Reading a minibinder's interface with an ArsR family regulator

The starting design is a helical minibinder of 78 residues that lays its second helix across the target, a bacterial transcriptional regulator of the ArsR family.

Target sequence: MRDLVNVFKALADSMRLRILKMLEKKRMCVCELTAVLKIKQSSVSHHLKILKDAGLVNDVRDGLWIDYELAREKYNDYAPGLLKELNSWLKDDAKIVKDIKMAKKVDRKDICNS

Starting design: NAEEFLEELSKEADEVAKEVPKNTLLGVLVKILQIAVKILKKELKSGSESEEEVRRWAKVVREKLAAVKDEVEKEEKQ

This is the structural model for those sequences.
Amino acid sequence: MRDLVNVFKALADSMRLRILKMLEKKRMCVCELTAVLKIKQSSVSHHLKILKDAGLVNDVRDGLWIDYELAREKYNDYAPGLLKELNSWLKDDAKIVKDIKMAKKVDRKDICNS
Amino acid sequence: NAEEFLEELSKEADEVAKEVPKNTLLGVLVKILQIAVKILKKELKSGSESEEEVRRWAKVVREKLAAVKDEVEKEEKQ
């Protein structure tokens, strides 16, 4: 029950929902997510910590970069099922469609001072 | 008391849900908030979470619900 509450608390934010929908499409680093969301990078990092602590995303090291992806492992009984439901949600939402389109265009090599 | 606060919050969430399309970002967020309130009610009843902790999270839910209301009003004025 406590794990379920934590997962729903993490899902109950529009920015975190936008992050999750983008990560359904590809791994993204904080810089790339910041470029799409256009909020402070520290706020994006904070959102990612909340999502990670809830078992909804994992960080993945790629050389000197830290990317994020949707969690595939069962850290609790609820996160995998909810992520599956999320995949069917918001497919036609104008903001989400725009986010996904922009996420496919950003590349950390072009925008993150590398 | 926490039980009355959660009941009031549940009613507020239900009313906001009537004002948003279900397949939108705001609609899904309200659906998530409705489920969160139901879970908090269950945790309070079972005693698996303290009344103080339930109240703390209920306040967060209320703040997020208020933000949805504000966004709905901005969209209606366009």

At one end of that helix, the binder's L25 and V28 meet a patch around the target's L17, W89 and L90. In the middle, binder L29 lies against target A12 and D13, while binder I32 and I35 cover target F8. Farther along, binder I39 and E43 reach the target's N-terminal residues. The binder's third helix adds W57 beside target K9 and K64 beside target A12 and D13.

Every structure here, and every verdict on whether binding rises, falls or holds, comes from computation rather than measurement. Each trial mutates the working design, the best so far, and is compared with it.

1. What do L29I and K31L do in the binder's second helix? Prediction: binding stays about the same, and neither is kept. I29 adds target S14 and L17 to leucine's contacts, and L31 rests on target W89, which lysine only grazed. Elsewhere, binder I32 leaves target L17 and binder K64 loses its salt bridge to target D13, so gains and losses may cancel.

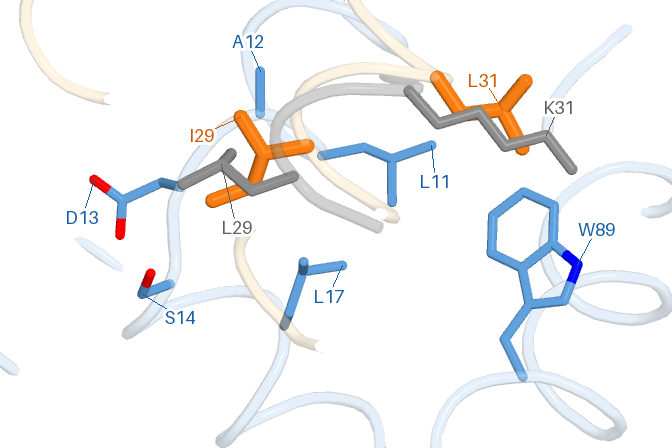
L29I and K31L near target A12, D13, L17 and W89, with old side chains in gray, new ones in orange and target residues in blue. The close-ups each come from a single predicted structure, whose polar contacts are dashed; the text counts only contacts that most of the models share.

2. How does the design fare with T24V and L25M, where a loop enters the second helix? Prediction: it binds worse, and neither mutation stays. The original L25 nestles among target S14, L17, R18 and L90, while T24 is peripheral. Flexible methionine may fill that site less well, but the mutant cannot be placed reliably, so this is conjecture.

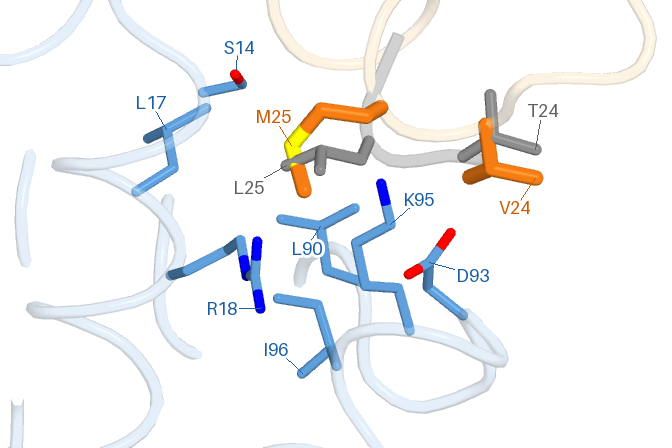
T24V and L25M with target S14, L17, R18, L90 and D93.

3. What happens with two glutamines, L29Q and K31Q? Prediction: the modelled interaction gets stronger, and both enter the working design. Q29 keeps leucine's contacts with target A12 and D13, reaches L17, and hydrogen-bonds to the target's S14 and D13 backbone. Q31, like lysine, only brushes target W89. An amide suits this polar turn in the target, making Q29 the likelier contributor, though the mutations are not tested apart.

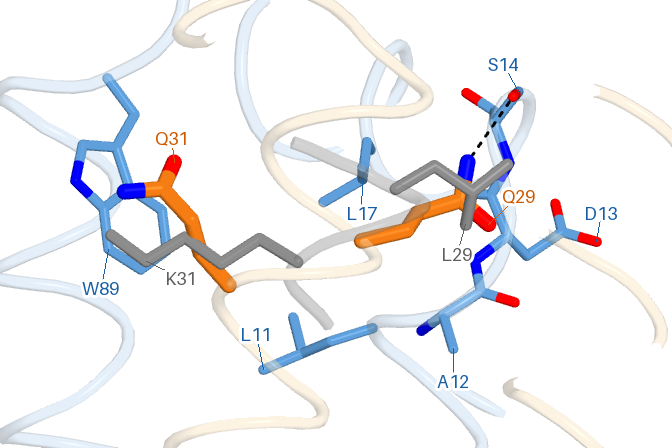
L29Q and K31Q with target A12, D13, S14, L17 and W89.

4. Does anything shift with N23D in the loop and K64R in the third helix? Prediction: affinity is essentially unchanged, so both are set aside. D23, previously a marginal asparagine, hydrogen-bonds to the backbone of target L90. R64 trades lysine's packing against target K9 and A12 for a hydrogen bond to the A12 backbone and a salt bridge to D13. Such exposed bonds compete with water, which may limit their value.

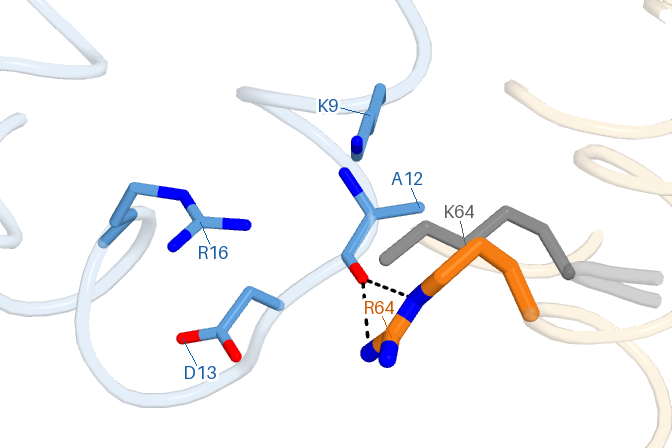
K64R with target K9, A12, D13 and R16.

5. How do V28T and L33V affect the second helix? Prediction: the pair comes out behind and is dropped. T28 touches the same target residues as valine, L17, W89 and L90, but brings a hydroxyl into an oily patch, a plausible cost. Position 33 moves from the edge of target A12 onto F8, and binder Q29 loses its hydrogen bond to the target's D13 backbone.

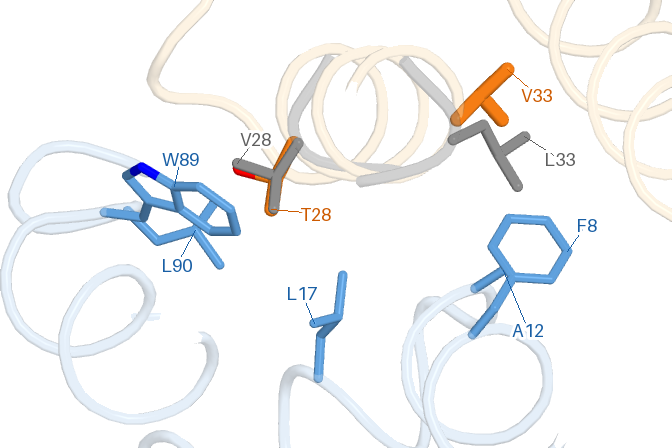
V28T and L33V with target F8, A12, L17, W89 and L90.

6. What comes of R62K and L65F in the third helix? Prediction: no appreciable change in binding, and the working design stands. Neither position has a lasting contact with the target before or after, which probably explains the indifference.

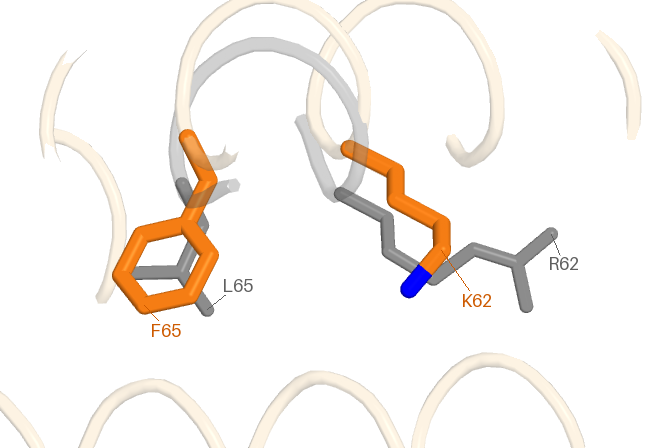
R62K and L65F, with no target residue near enough to draw.

7. What about two methionines, L33M and E49M? Prediction: the design ties with the working design and is not adopted. M33 shifts from the fringe of target A12 to F8, and M49, in a loop, touches target M1 as glutamate did. Binder Q29 again loses its bond to the target's D13 backbone, so that loss alone need not lower predicted affinity.

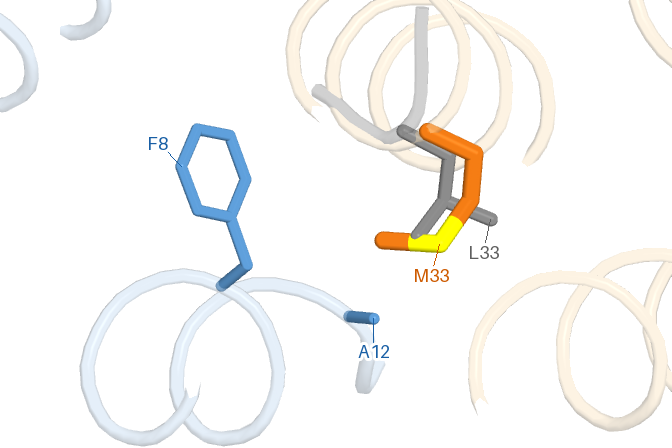
L33M with target F8 and A12.

8. Where does N23D lead when paired with I39F? Prediction: this pair is expected to enhance affinity, and both are carried forward. D23 only skims target L90 and D93 here. F39 keeps isoleucine's contacts with target L4 and Y78, though not F8. An aromatic ring may fill this hydrophobic spot better, and N23D brought no predicted gain alongside K64R, but the contacts themselves do not explain the improvement.

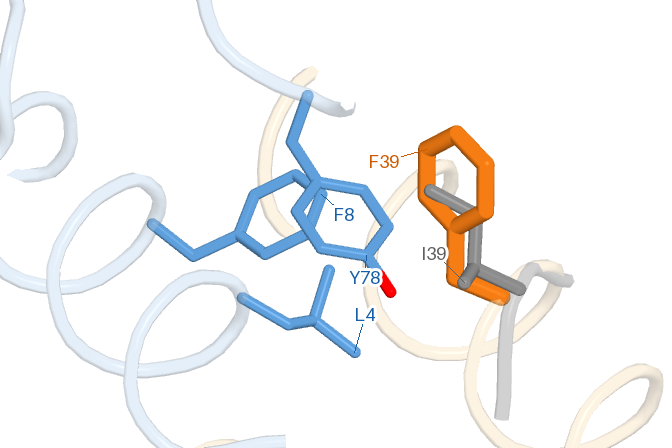
I39F with target L4, F8 and Y78.

9. How does the binder respond to T24M and L40G? Prediction: a large loss, and both are discarded. M24 settles against target D93, which threonine hardly reached, while G40 gives up leucine's contact with target M1. Glycine also tends to destabilize helices, so it could weaken the binder's main contact surface from within.

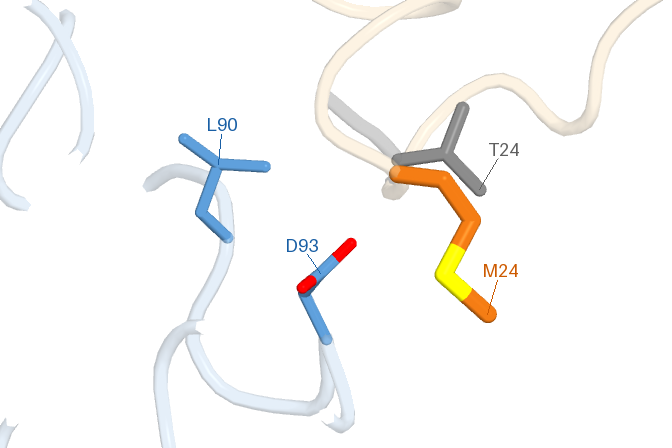
T24M with target L90 and D93.

10. And Q31M together with L40R? Prediction: the modelled interaction gets much weaker, so neither is retained. M31 makes fuller contact with target W89 than glutamine did, but R40 loses target M1 and merely grazes V5. Both replacements of L40 accompany large predicted losses, suggesting that a hydrophobic side chain belongs here, although each comes with a second mutation.

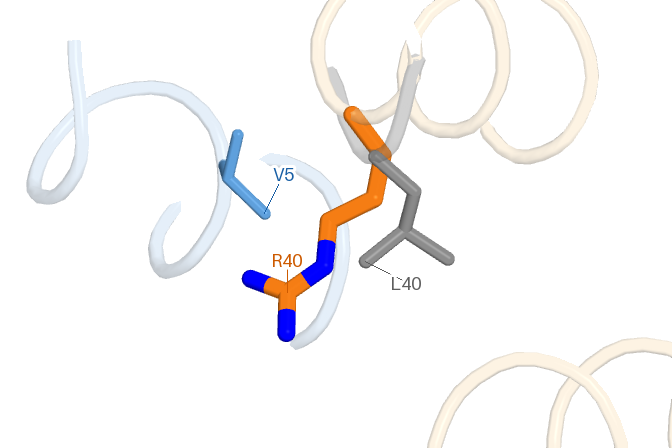
L40R with target V5, the old binder overlaid on the new pose.

11. What is the effect of L33I and E49K? Prediction: binding holds roughly level, and the working design is unchanged. I33 loses leucine's faint contact with target A12. K49 lies against target M1 just as glutamate did, so reversing the charge has no evident effect in this pairing.

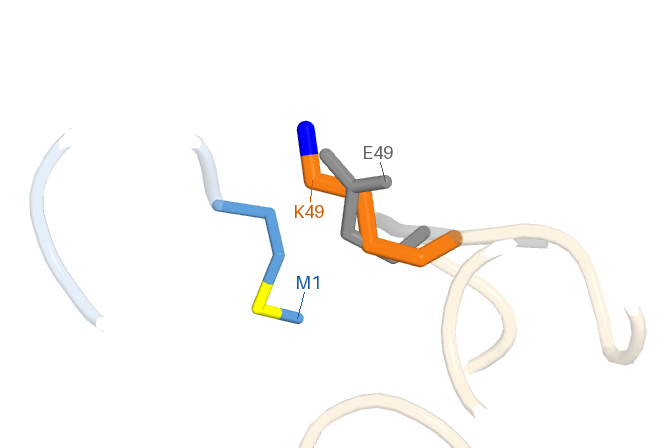
E49K with target M1.

12. What follows from E43Y in the second helix and W57A in the third? Prediction: the design comes out far ahead and becomes the working design. Glutamate touched only target M1, whereas Y43 lies against M1, L4 and Y78 and hydrogen-bonds to Y78. A57 keeps tryptophan's contact with target M1 but gives up V5. Tyrosine's ring and hydroxyl seem well matched to this corner, though removing the bulky tryptophan could also help.

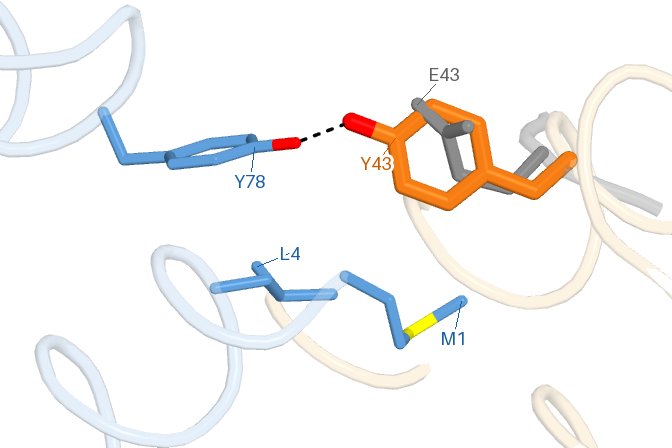
E43Y with target M1, L4 and Y78.

13. How do I32L and L33H play out in the middle of the second helix? Prediction: the mutant binds much worse and is left behind. L32 meets the same target residues as isoleucine, F8, L11 and W89. H33 moves from target A12 to F8, and binder Q29 loses target L17 and its bond to the D13 backbone. Similar shifts accompanied the neutral trial with L33M, so the contacts leave this drop unexplained. Leucine's different branching or histidine's polarity may fit poorly.

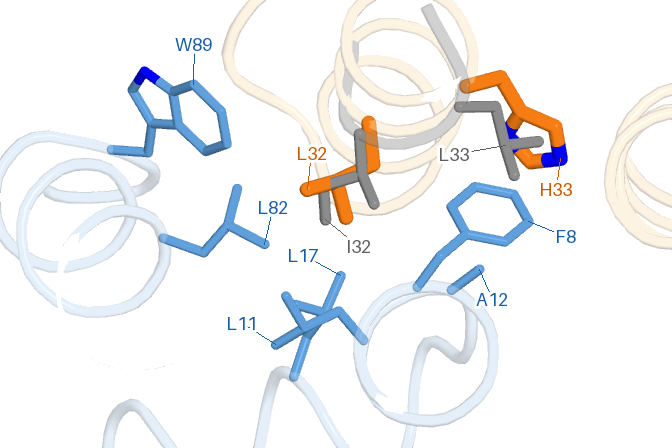
I32L and L33H with target F8, L11, A12, L17 and W89.

14. What does Q29N do in combination with V60F? Prediction: the pair is expected to reduce affinity sharply, and is not kept. The shorter N29 preserves glutamine's hydrogen bonds but loses its packing against target D13 and L17. F60, in the third helix, keeps valine's contact with target K9 and loses V5. Either shorter reach at 29 or extra bulk at 60 could be responsible.

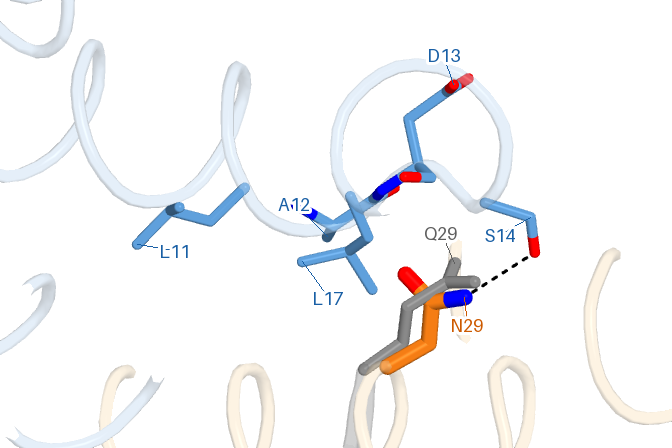
Q29N with target A12, D13, S14 and L17.

15. What if the same positions take Q29H and V60Y? Prediction: the design falls far behind, and Q29 and V60 stay. H29 retains the packing against target A12, D13 and L17 but loses the hydrogen bonds. Y60, like phenylalanine, loses target V5. Glutamine may be special in combining reach with bonding, yet an oversized ring at 60 could explain both this trial and the previous one.

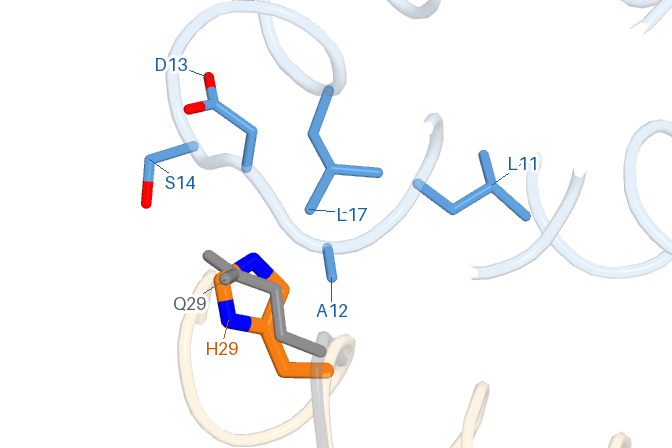
Q29H with target A12, D13, S14 and L17.

16. How does E49K fare alongside T24S, both in loops? Prediction: a gain in affinity, and both join the working design. S24 skims target L90 and D93 as threonine did, and K49 keeps glutamate's contact with target M1, so the contacts offer no explanation. E49K was neutral in the prediction with L33I, which hints at a role for serine without isolating it.

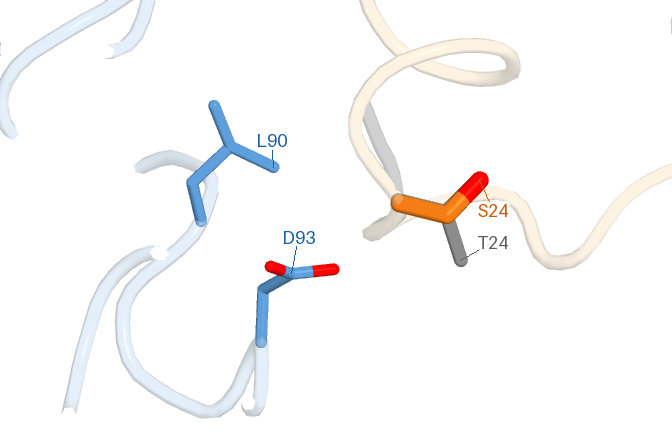
T24S with target L90 and D93.

17. What do K64T and D70A change in the third helix? Prediction: affinity is about level, and neither is taken up. T64 withdraws to the margins of target K9 and A12, and removes a positive charge near target R16. Lost packing and eased repulsion may offset each other. Position 70 stays away from the target.

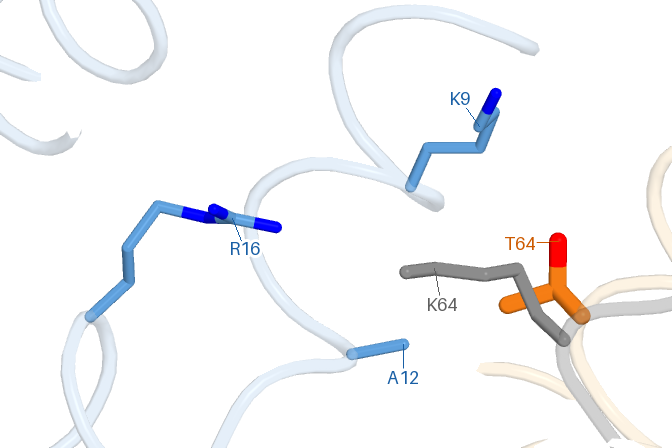
K64T with target K9, A12 and R16.

18. How does the design take two charged residues, Q29D and Y43R? Prediction: it binds far worse, and both are rejected. No dependable pose emerges, so the new contacts are unknown. Aspartate would put a negative charge near target D13 where glutamine hydrogen-bonds, and arginine would replace the ring lying against target L4 and Y78. Either could be costly.

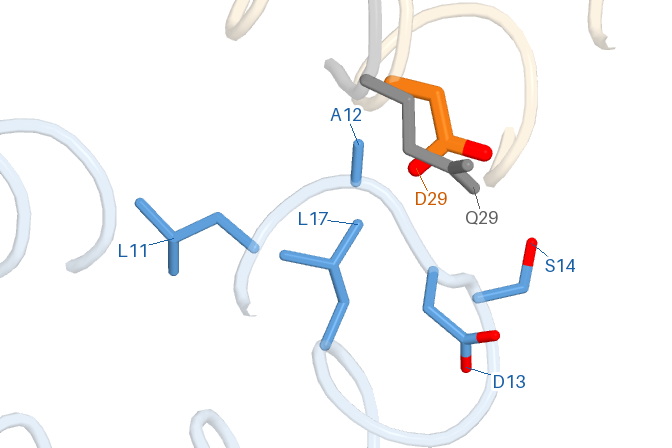
Q29D with target A12, D13, S14 and L17.

19. What results from Y43V and K49R? Prediction: the modelled interaction weakens greatly, and the working design stands. V43 loses tyrosine's contacts with target M1, L4 and Y78, including the hydrogen bond, while R49 touches target M1 as lysine did. The missing tyrosine is the likelier cause, since valine is hydrophobic but seems too short to reach.

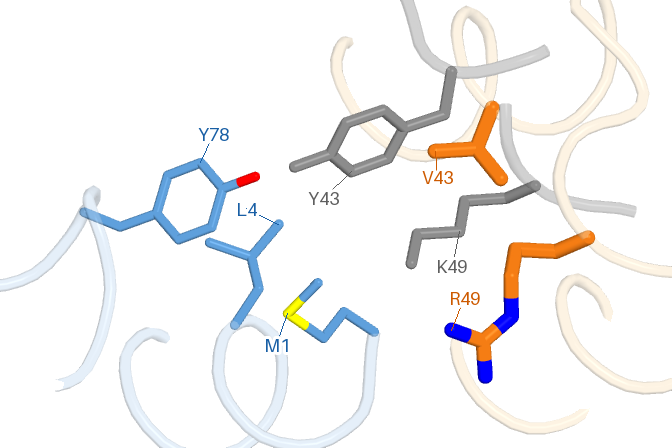
Y43V and K49R with target M1, L4 and Y78.

The best design overall is the one from trial 16. It carries N23D, T24S, L29Q, K31Q, I39F, E43Y, E49K and W57A, and is predicted to bind far better than the starting design, with a confidently modelled interface.

Final design: NAEEFLEELSKEADEVAKEVPKDSLLGVQVQILQIAVKFLKKYLKSGSKSEEEVRRAAKVVREKLAAVKDEVEKEEKQ

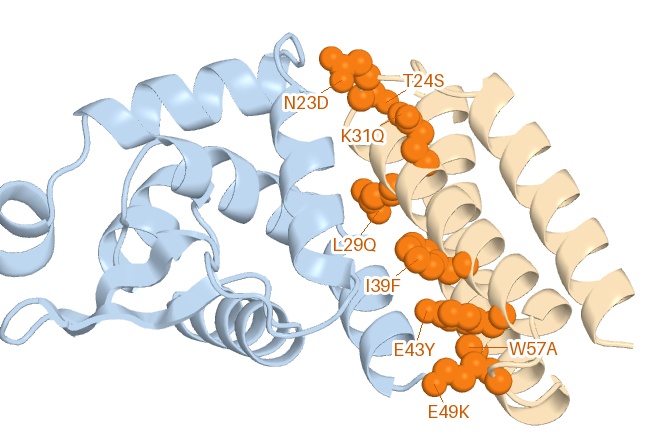
The final complex, with the target in pale blue, the binder in pale orange and side chains that differ from the start as orange spheres.

What does this target want from a binder? The predictions favor a helix with a mostly hydrophobic face and a few well-placed polar groups, although paired mutations make each individual preference an inference. At one end, they favor binder L25 and V28 against the patch around target L17, with binder I32 and I35 over target F8. At position 29 they favor glutamine, which both reaches target L17 and hydrogen-bonds at the D13 and S14 turn. At the other end, they favor aromatic F39 and Y43 against target L4 and Y78, with the tyrosine hydrogen-bonding to Y78, and hydrophobic L40 beside target M1.

The predictions argue against a polar residue at binder position 28, glycine or arginine at 40, large rings at 60, and giving up L25, Q29 or Y43. Even the conservative I32L deserves caution. Binder positions 62, 64, 65 and 70 appear tolerant of the changes tried, and extra contact with target W89 from position 31 brings no evident predicted benefit.